# Antibody variants against a Vibrionaceae phosphopantetheine-binding protein

Our target was a phosphopantetheine-binding protein from Vibrionaceae, or possibly one domain of it.

Target sequence: MDHEKMSSIIAEALAHIAPEVEITDIDLDEDLREECDLDSMDFLNLLASIKKSTGVSIPESDYAKVRSFSQLQDYLQQHSK

Starting antibody Fv, numbered sequentially along each chain: VH: QVQLQESGPGLVKPSETLSLTCTVSGFSSPSGNGHWVRQAPGKGLEWLGVISSSGNTFYNTPFTSRLTISVDTSKNQFSLKLSSVTAADTAVYYCARSEGSSLAHWGQGTLVTVSS VL: EIVLTQSPDFQSVTPKEKVTITCRASQSVYKYLHWYQQKPDQSPKLLIKHATTLLSGIPSRFSGSGSGTDFTLTINSLEAEDAATYYCQQNEQLPLTFGQGTKLEIK

The predicted pose of the binder on its target:
Amino acid sequence: MDHEKMSSIIAEALAHIAPEVEITDIDLDEDLREECDLDSMDFLNLLASIKKSTGVSIPESDYAKVRSFSQLQDYLQQHSK
Amino acid sequence: QVQLQESGPGLVKPSETLSLTCTVSGFSSPSGNGHWVRQAPGKGLEWLGVISSSGNTFYNTPFTSRLTISVDTSKNQFSLKLSSVTAADTAVYYCARSEGSSLAHWGQGTLVTVSS
Amino acid sequence: EIVLTQSPDFQSVTPKEKVTITCRASQSVYKYLHWYQQKPDQSPKLLIKHATTLLSGIPSRFSGSGSGTDFTLTINSLEAEDAATYYCQQNEQLPLTFGQGTKLEIK
């Protein structure tokens, strides 16, 4: 799945979890929870939504690798079919 | 101006179910989540669980078999049920609402005593 | 689960003195560490969010520092009204956890 498709999936998931966030205002390399004001429950729901869309499960041991939008996008691209 | 108020019985018999409701009033963040926290007499704060406005939940590990948290968005309420209670469940129960990752708003707390 | 260990458990302090309370996390919580004040028979009150951000209406004598695993709450000139129990709390991951608390009393 290409880079733009993964970006769209992440953006759609964020729109459901934090509808007040302007996606164009997110710094793609900064901490996503800080940029979107997400708590740990919101982050877990984000990953669950992404699993539904992509089939990719992100184990807790990998959470440090998916803290930014860009990191999450790269992770999904690397681990998707 | 967000206000939270716990309600429910203050006395529960052993083996029965503790049931509390938190009523939220005033303006609040659309992204806030509902939390339950308890404090046994003379002890620290113990987080019980969380519910989102969409009804997704996460329970603290010791409570996964006994705890149910539910939400009624039409009434601006979320609720706690803790089954099979013992004297160890005697505590002040607080509801709280998050803003971002912090628990910004707390109810006044309600003491629930488990006694025969 | 992330364990938060506060130090000290108890401290008797003189008014006007500087007080520091530490909170150590068993693994990184980044900046998702918050400080609460609880006076007897009251609900906890949020003082500092995200390690360093002082809430509106909280006196400027309170400050927070740290990130990752080591955090400090500082009261820069203790007032009598600051006698309370203080808790740190993390929201980096579920389950949320609190430190065991630090009780401050006035000499």

Every structure and binding effect here was predicted by computation, not measured in a laboratory.

## Step 1: Light-chain E92→Q

First came light-chain E92→Q, and its predicted consequence for complex formation was a loss against the template, our best design so far. This CDR-L3 glutamate had formed salt bridges with target R33 and R67, while its backbone hydrogen-bonded to R33. Glutamine is similar in size but neutral, so the missing charge was a likely cause, although the variant could not be placed reliably on the target. We kept E92.

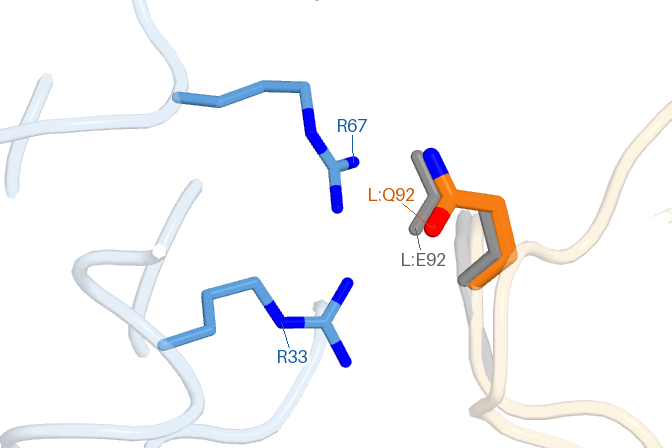
Light-chain E92→Q, with the old side chain in gray, the new one in orange, and target R33 and R67 in blue. Only one of the repeated predictions is pictured each time, with dashes for its possible hydrogen bonds; the discussion ignores those that don't recur across predictions.

## Step 2: Light-chain E92→W/Q93→Y

Now, when it came to light-chain E92→W/Q93→Y, predicted binding got worse. Bulky aromatics replaced the glutamate and its CDR-L3 neighbour, which had hydrogen-bonded to target E60. The modelled complex was too uncertain to show where the rings went, or which change did the damage. Neither was carried forward.

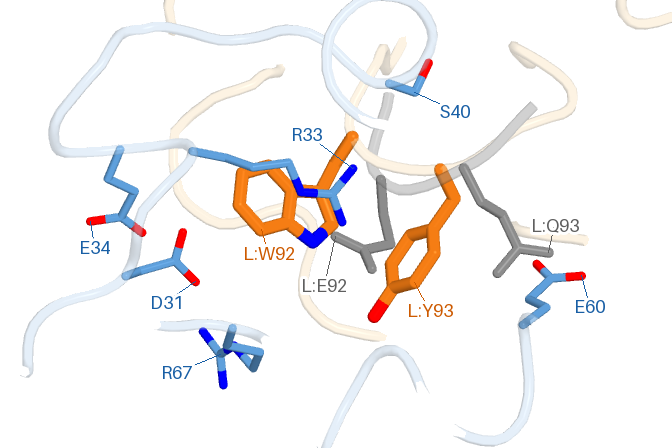
Light-chain E92→W/Q93→Y with target D31, R33, E34, S40, E60 and R67.

## Step 3: Light-chain Y30→S/E92→Y

Y30→S/E92→Y on the light chain sent predicted binding down, and the template stood. Y30, in CDR-L1, had rested against target R67, so this pair removed both a ring and a negative charge beside that arginine. That may explain the loss, but no dependable structure emerged to confirm it.

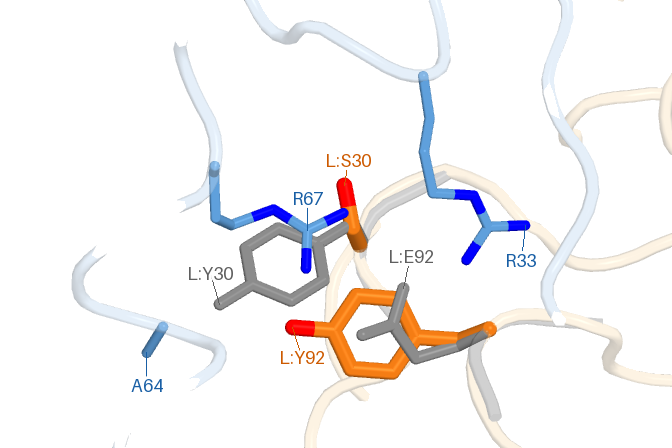
Light-chain Y30→S/E92→Y laid onto the template's pose, with target R33, A64 and R67.

## Step 4: Light-chain Y30→V

For light-chain Y30→V alone, the computed consequence was a loss, so the tyrosine stayed. Again the binding geometry was uncertain. Valine is hydrophobic but short and branched, and it probably could not replace the broad face that tyrosine had offered target R67.

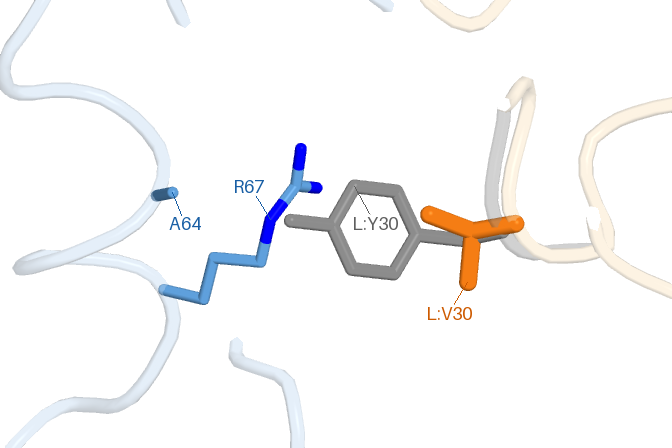
Light-chain Y30→V with target A64 and R67.

## Step 5: Light-chain Y30→F

When it came to light-chain Y30→F, predicted binding stayed about where it was. Phenylalanine lay against target R67 just as tyrosine had, and light-chain L94 picked up a contact with target L44. Set beside the valine result, this suggested that the ring mattered and the hydroxyl was dispensable. With no clear gain, the template kept Y30.

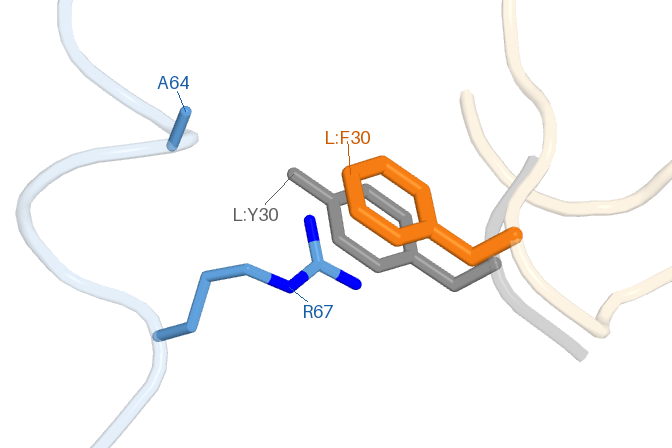
Light-chain Y30→F with target A64 and R67.

## Step 6: Light-chain L94→I

L94→I on the light chain left modelled binding essentially flat versus the template. Either isomer at this CDR-L3 position packed against target S40 and M41, so the patch seemed indifferent to where the side chain branched. Heavy-chain F58 gained contact with target M41 to no evident benefit, and we kept leucine.

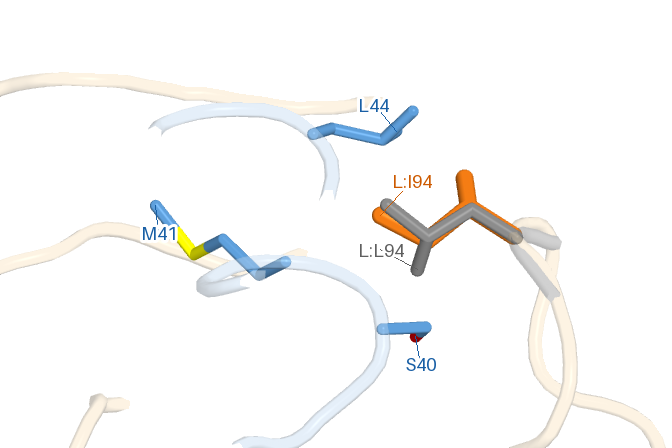
Light-chain L94→I with target S40, M41 and L44.

## Step 7: Light-chain Q93→I

Next came light-chain Q93→I, and its predicted consequence was a large gain. Glutamine had hydrogen-bonded to target E60, whereas isoleucine packed against that residue. An exposed hydrogen bond often earns little because water competes for it, so a nonpolar surface may have served better. Still, that exchange hardly accounted for the size of the gain. This variant became the template.

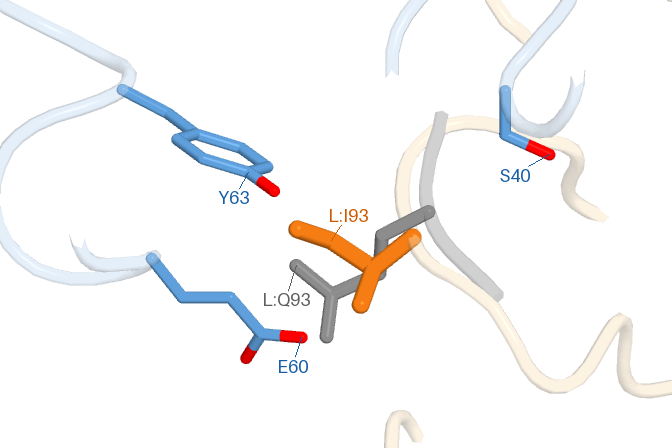
Light-chain Q93→I with target S40, E60 and Y63.

## Step 8: Light-chain E92→D

Now, with light-chain E92→D, predicted binding got worse. Aspartate preserved the salt bridges to target R33 and R67 and the backbone hydrogen bond to R33, so the contacts did not explain the result. Perhaps the shorter side chain reached the arginines with poorer geometry. The template retained glutamate.

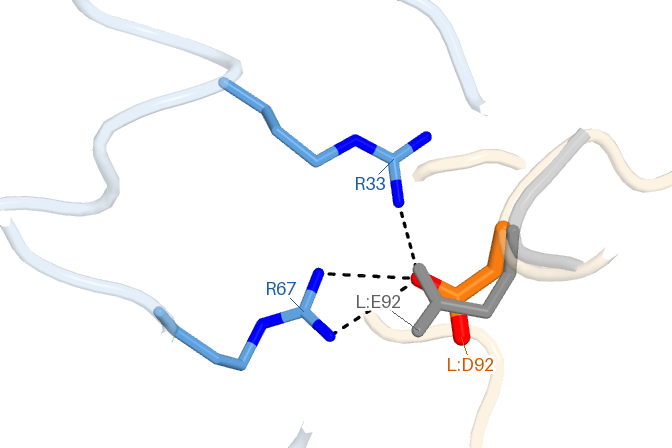
Light-chain E92→D with target R33 and R67.

## Step 9: Light-chain K31→S/N91→D

K31→S/N91→D on the light chain sent predicted binding sharply up versus the template. In CDR-L1, K31 had packed and formed a salt bridge with target E34, while serine made no lasting contact. In CDR-L3, D91 kept the asparagine's hydrogen bonds, from its own backbone to target R33 and to the backbone and side chain of target S40. It also added a salt bridge with R33 and packing against S40.

Elsewhere, heavy-chain S31 gained a hydrogen bond to target E20, and light-chain I93 lost contact with target E60. The new salt bridge plausibly outweighed the cost of placing a negative charge near target D39, but we could not divide the credit between simultaneous changes. Both entered the template.

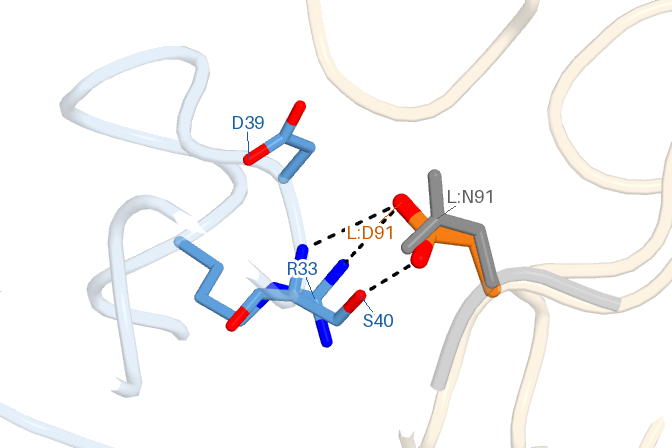
Light-chain N91→D with target R33, D39 and S40.

## Step 10: Light-chain Y30→Q/D91→N

For light-chain Y30→Q/D91→N, the computed consequence was a large loss. Q30 only grazed target D31 and R67, where the ring had packed against the arginine. N91 held its hydrogen bonds but gave up the salt bridge with target R33 and the packing against S40. Either change could have hurt, and new contacts from light-chain I93 to target E60 and Y63 did not compensate. The template was unchanged.

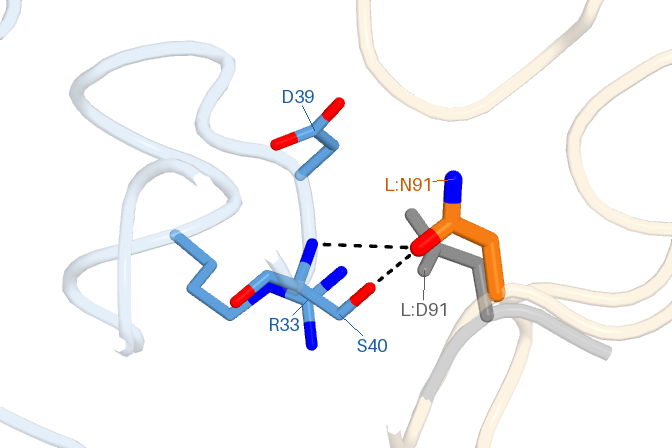
Light-chain D91→N with target R33, D39 and S40.

## Step 11: Light-chain Y32→L/E92→L

When it came to light-chain Y32→L/E92→L, predicted binding got far worse. In CDR-L1, L32 still leaned on target R33 but lacked the tyrosine's hydrogen bond to D31. L92 made backbone hydrogen bonds to target R33 and S40, but the glutamate's salt bridges were gone.

The interface also shifted. Heavy-chain N33 and light-chain D91 gained contacts, while heavy-chain N56 and F58 lost their packing against target N45 and L44, respectively. Stripping polar partners from such a charged patch was the likely problem, and neither change was kept.

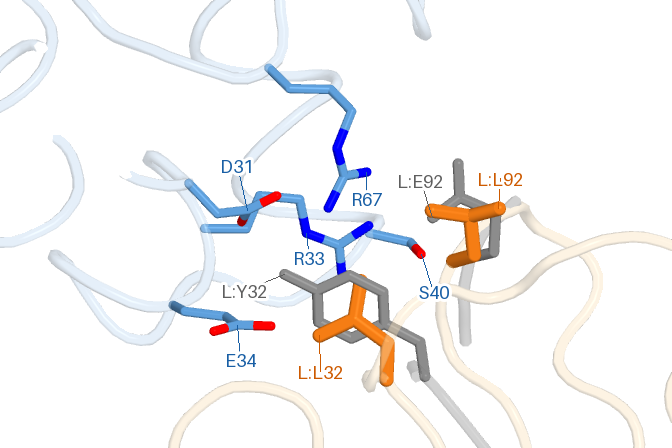
Light-chain Y32→L/E92→L with target D31, R33, E34, S40 and R67.

## Step 12: Heavy-chain S98→G/light-chain D91→G

Heavy-chain S98→G/light-chain D91→G took modelled binding far below the template, which we retained. S98, in CDR-H3, had hydrogen-bonded to target D39, and D91 had engaged target R33 and S40. Glycines removed those side chains and may also have loosened the loops. The variant yielded no trustworthy complex, so that remained an inference.

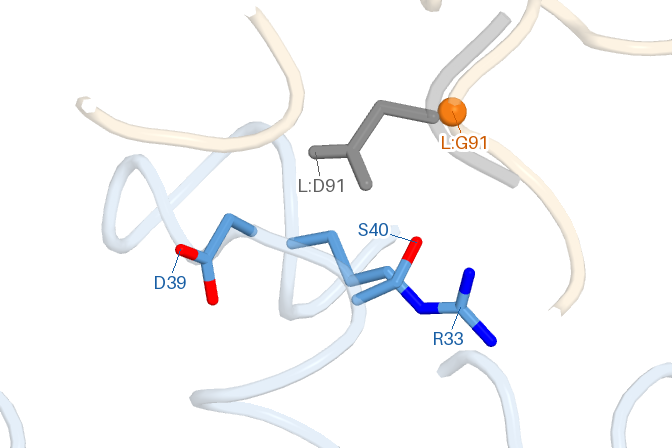
Light-chain D91→G with target R33, D39 and S40.

## Step 13: Heavy-chain F58→T/light-chain L96→I

Then came heavy-chain F58→T/light-chain L96→I, and the predicted consequence was a loss. F58, in CDR-H2, had packed against target L44, whereas threonine merely brushed M41 and L44. In CDR-L3, L96 had only skimmed target S40, and isoleucine made no consistent contact. Light-chain I93 regained its contact with target E60. Thinner hydrophobic cover was a reasonable explanation, though neither change was tested alone. We dropped the pair.

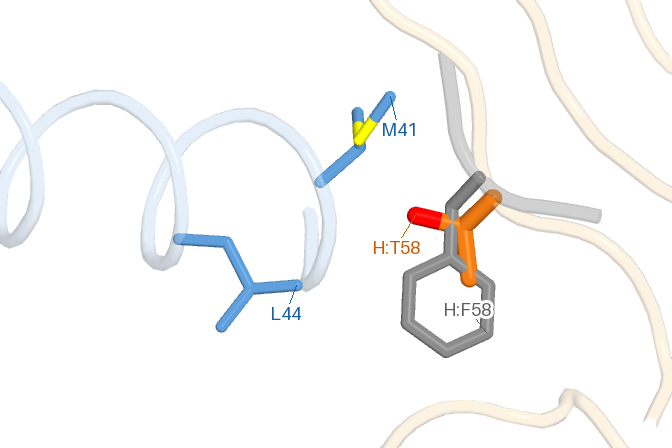
Heavy-chain F58→T with target M41 and L44.

## Step 14: Light-chain Y30→G/L94→P

Now, with light-chain Y30→G/L94→P, computed binding got worse, and the template held. G30 scarcely reached target R67, while P94 packed against target S40 and L44 instead of S40 and M41. Heavy-chain F58 switched from target L44 to M41, and heavy-chain N56 lost its hydrogen bond and packing with target N45. The result fitted the earlier losses without a ring at position 30, although proline may have contributed.

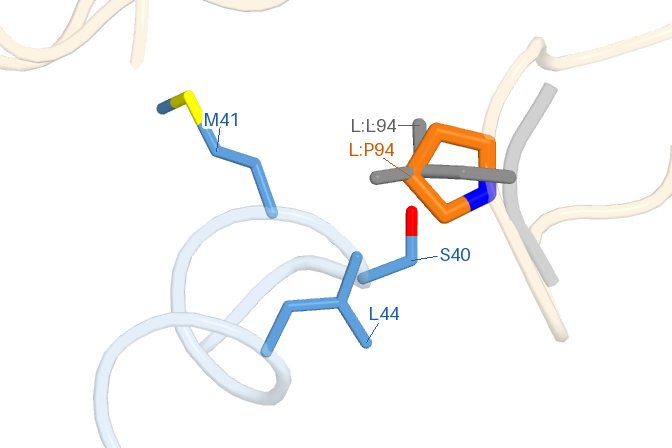
Light-chain L94→P with target S40, M41 and L44.

## Step 15: Light-chain Y32→W/L94→P

Y32→W/L94→P on the light chain left predicted binding roughly level with the template. Tryptophan gave up the hydrogen bond to target D31 but lay against E34 as well as R33, and proline again met target S40 and L44. Light-chain I93 gained packing with target E60 and Y63, while heavy-chain S98 lost its hydrogen bond to target D39. Either both changes were tolerated or their effects cancelled. Neither was adopted.

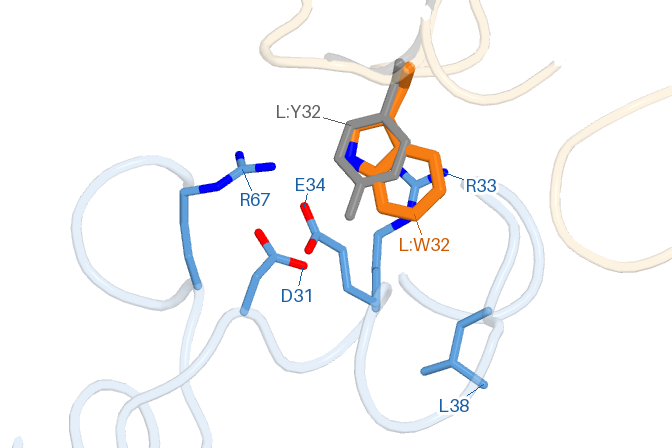
Light-chain Y32→W with target D31, R33, E34, L38 and R67.

## Step 16: Light-chain D91→Q

For light-chain D91→Q, the predicted consequence was a large loss. Glutamine maintained the hydrogen bonds to target R33 and S40, but lost the salt bridge with R33 and the packing against S40. This single change suggested that hydrogen bonding was not enough, and that aspartate's charge, its compact fit, or both mattered. We kept D91.

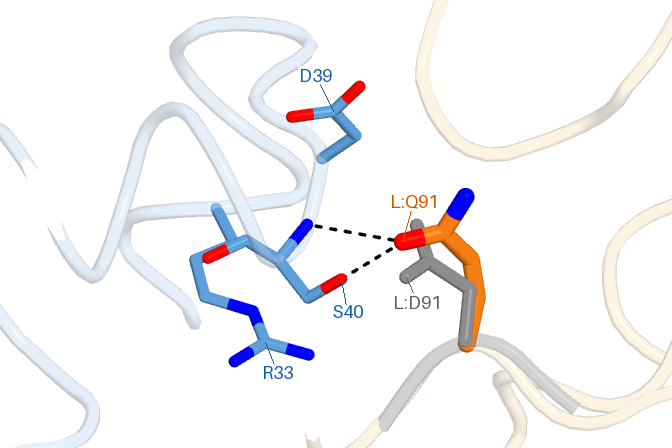
Light-chain D91→Q with target R33, D39 and S40.

## What the predictions favored

The best design of the series came from step 9. It carried light-chain K31→S/N91→D/Q93→I, had a confidently modelled interface, and was predicted to bind far better than the start.

Its sequence: VH: QVQLQESGPGLVKPSETLSLTCTVSGFSSPSGNGHWVRQAPGKGLEWLGVISSSGNTFYNTPFTSRLTISVDTSKNQFSLKLSSVTAADTAVYYCARSEGSSLAHWGQGTLVTVSS VL: EIVLTQSPDFQSVTPKEKVTITCRASQSVYSYLHWYQQKPDQSPKLLIKHATTLLSGIPSRFSGSGSGTDFTLTINSLEAEDAATYYCQQDEILPLTFGQGTKLEIK

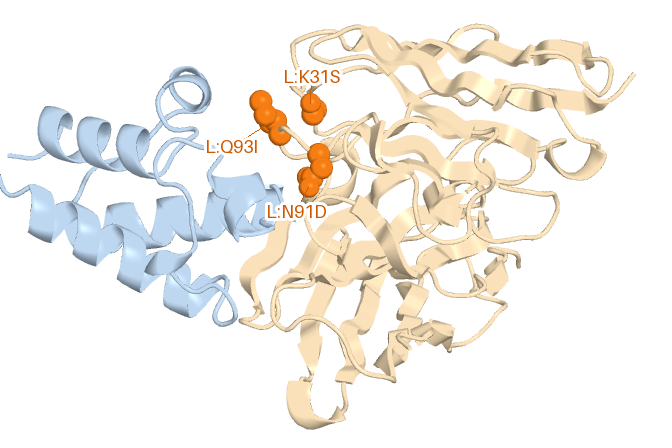
The whole final complex, with the target in pale blue, the binder in pale orange, and side chains that differ from the start as orange spheres.

So what did this target want from a binder? Above all, the predictions favored acidic side chains in CDR-L3: aspartate at light-chain 91, facing target R33 and S40, and glutamate at 92, bridging R33 and R67. They favored isoleucine over glutamine at light-chain 93, although its contacts came and went, and a tyrosine or phenylalanine ring at light-chain 30 against target R67.

There was more latitude elsewhere on the light chain. Position 94 accepted leucine or isoleucine, and tryptophan at 32 was tolerated together with proline at 94. Serine sufficed at 31, at least alongside D91. On the heavy chain, the best model placed polar S31, N33, N56 and S98 in hydrogen bonds with the target surface formed by E20, D39, D42 and N45. Hydrophobic heavy-chain V50 and F58 covered target M41 and L44, though no heavy-chain position was varied alone.

The predictions argued against neutralizing light-chain 91 or 92, shortening the glutamate at 92, or removing the ring at 30. More tentatively, because the evidence came from paired changes, they also disfavored leucine at light-chain 32 and smaller side chains at heavy-chain 58 and 98.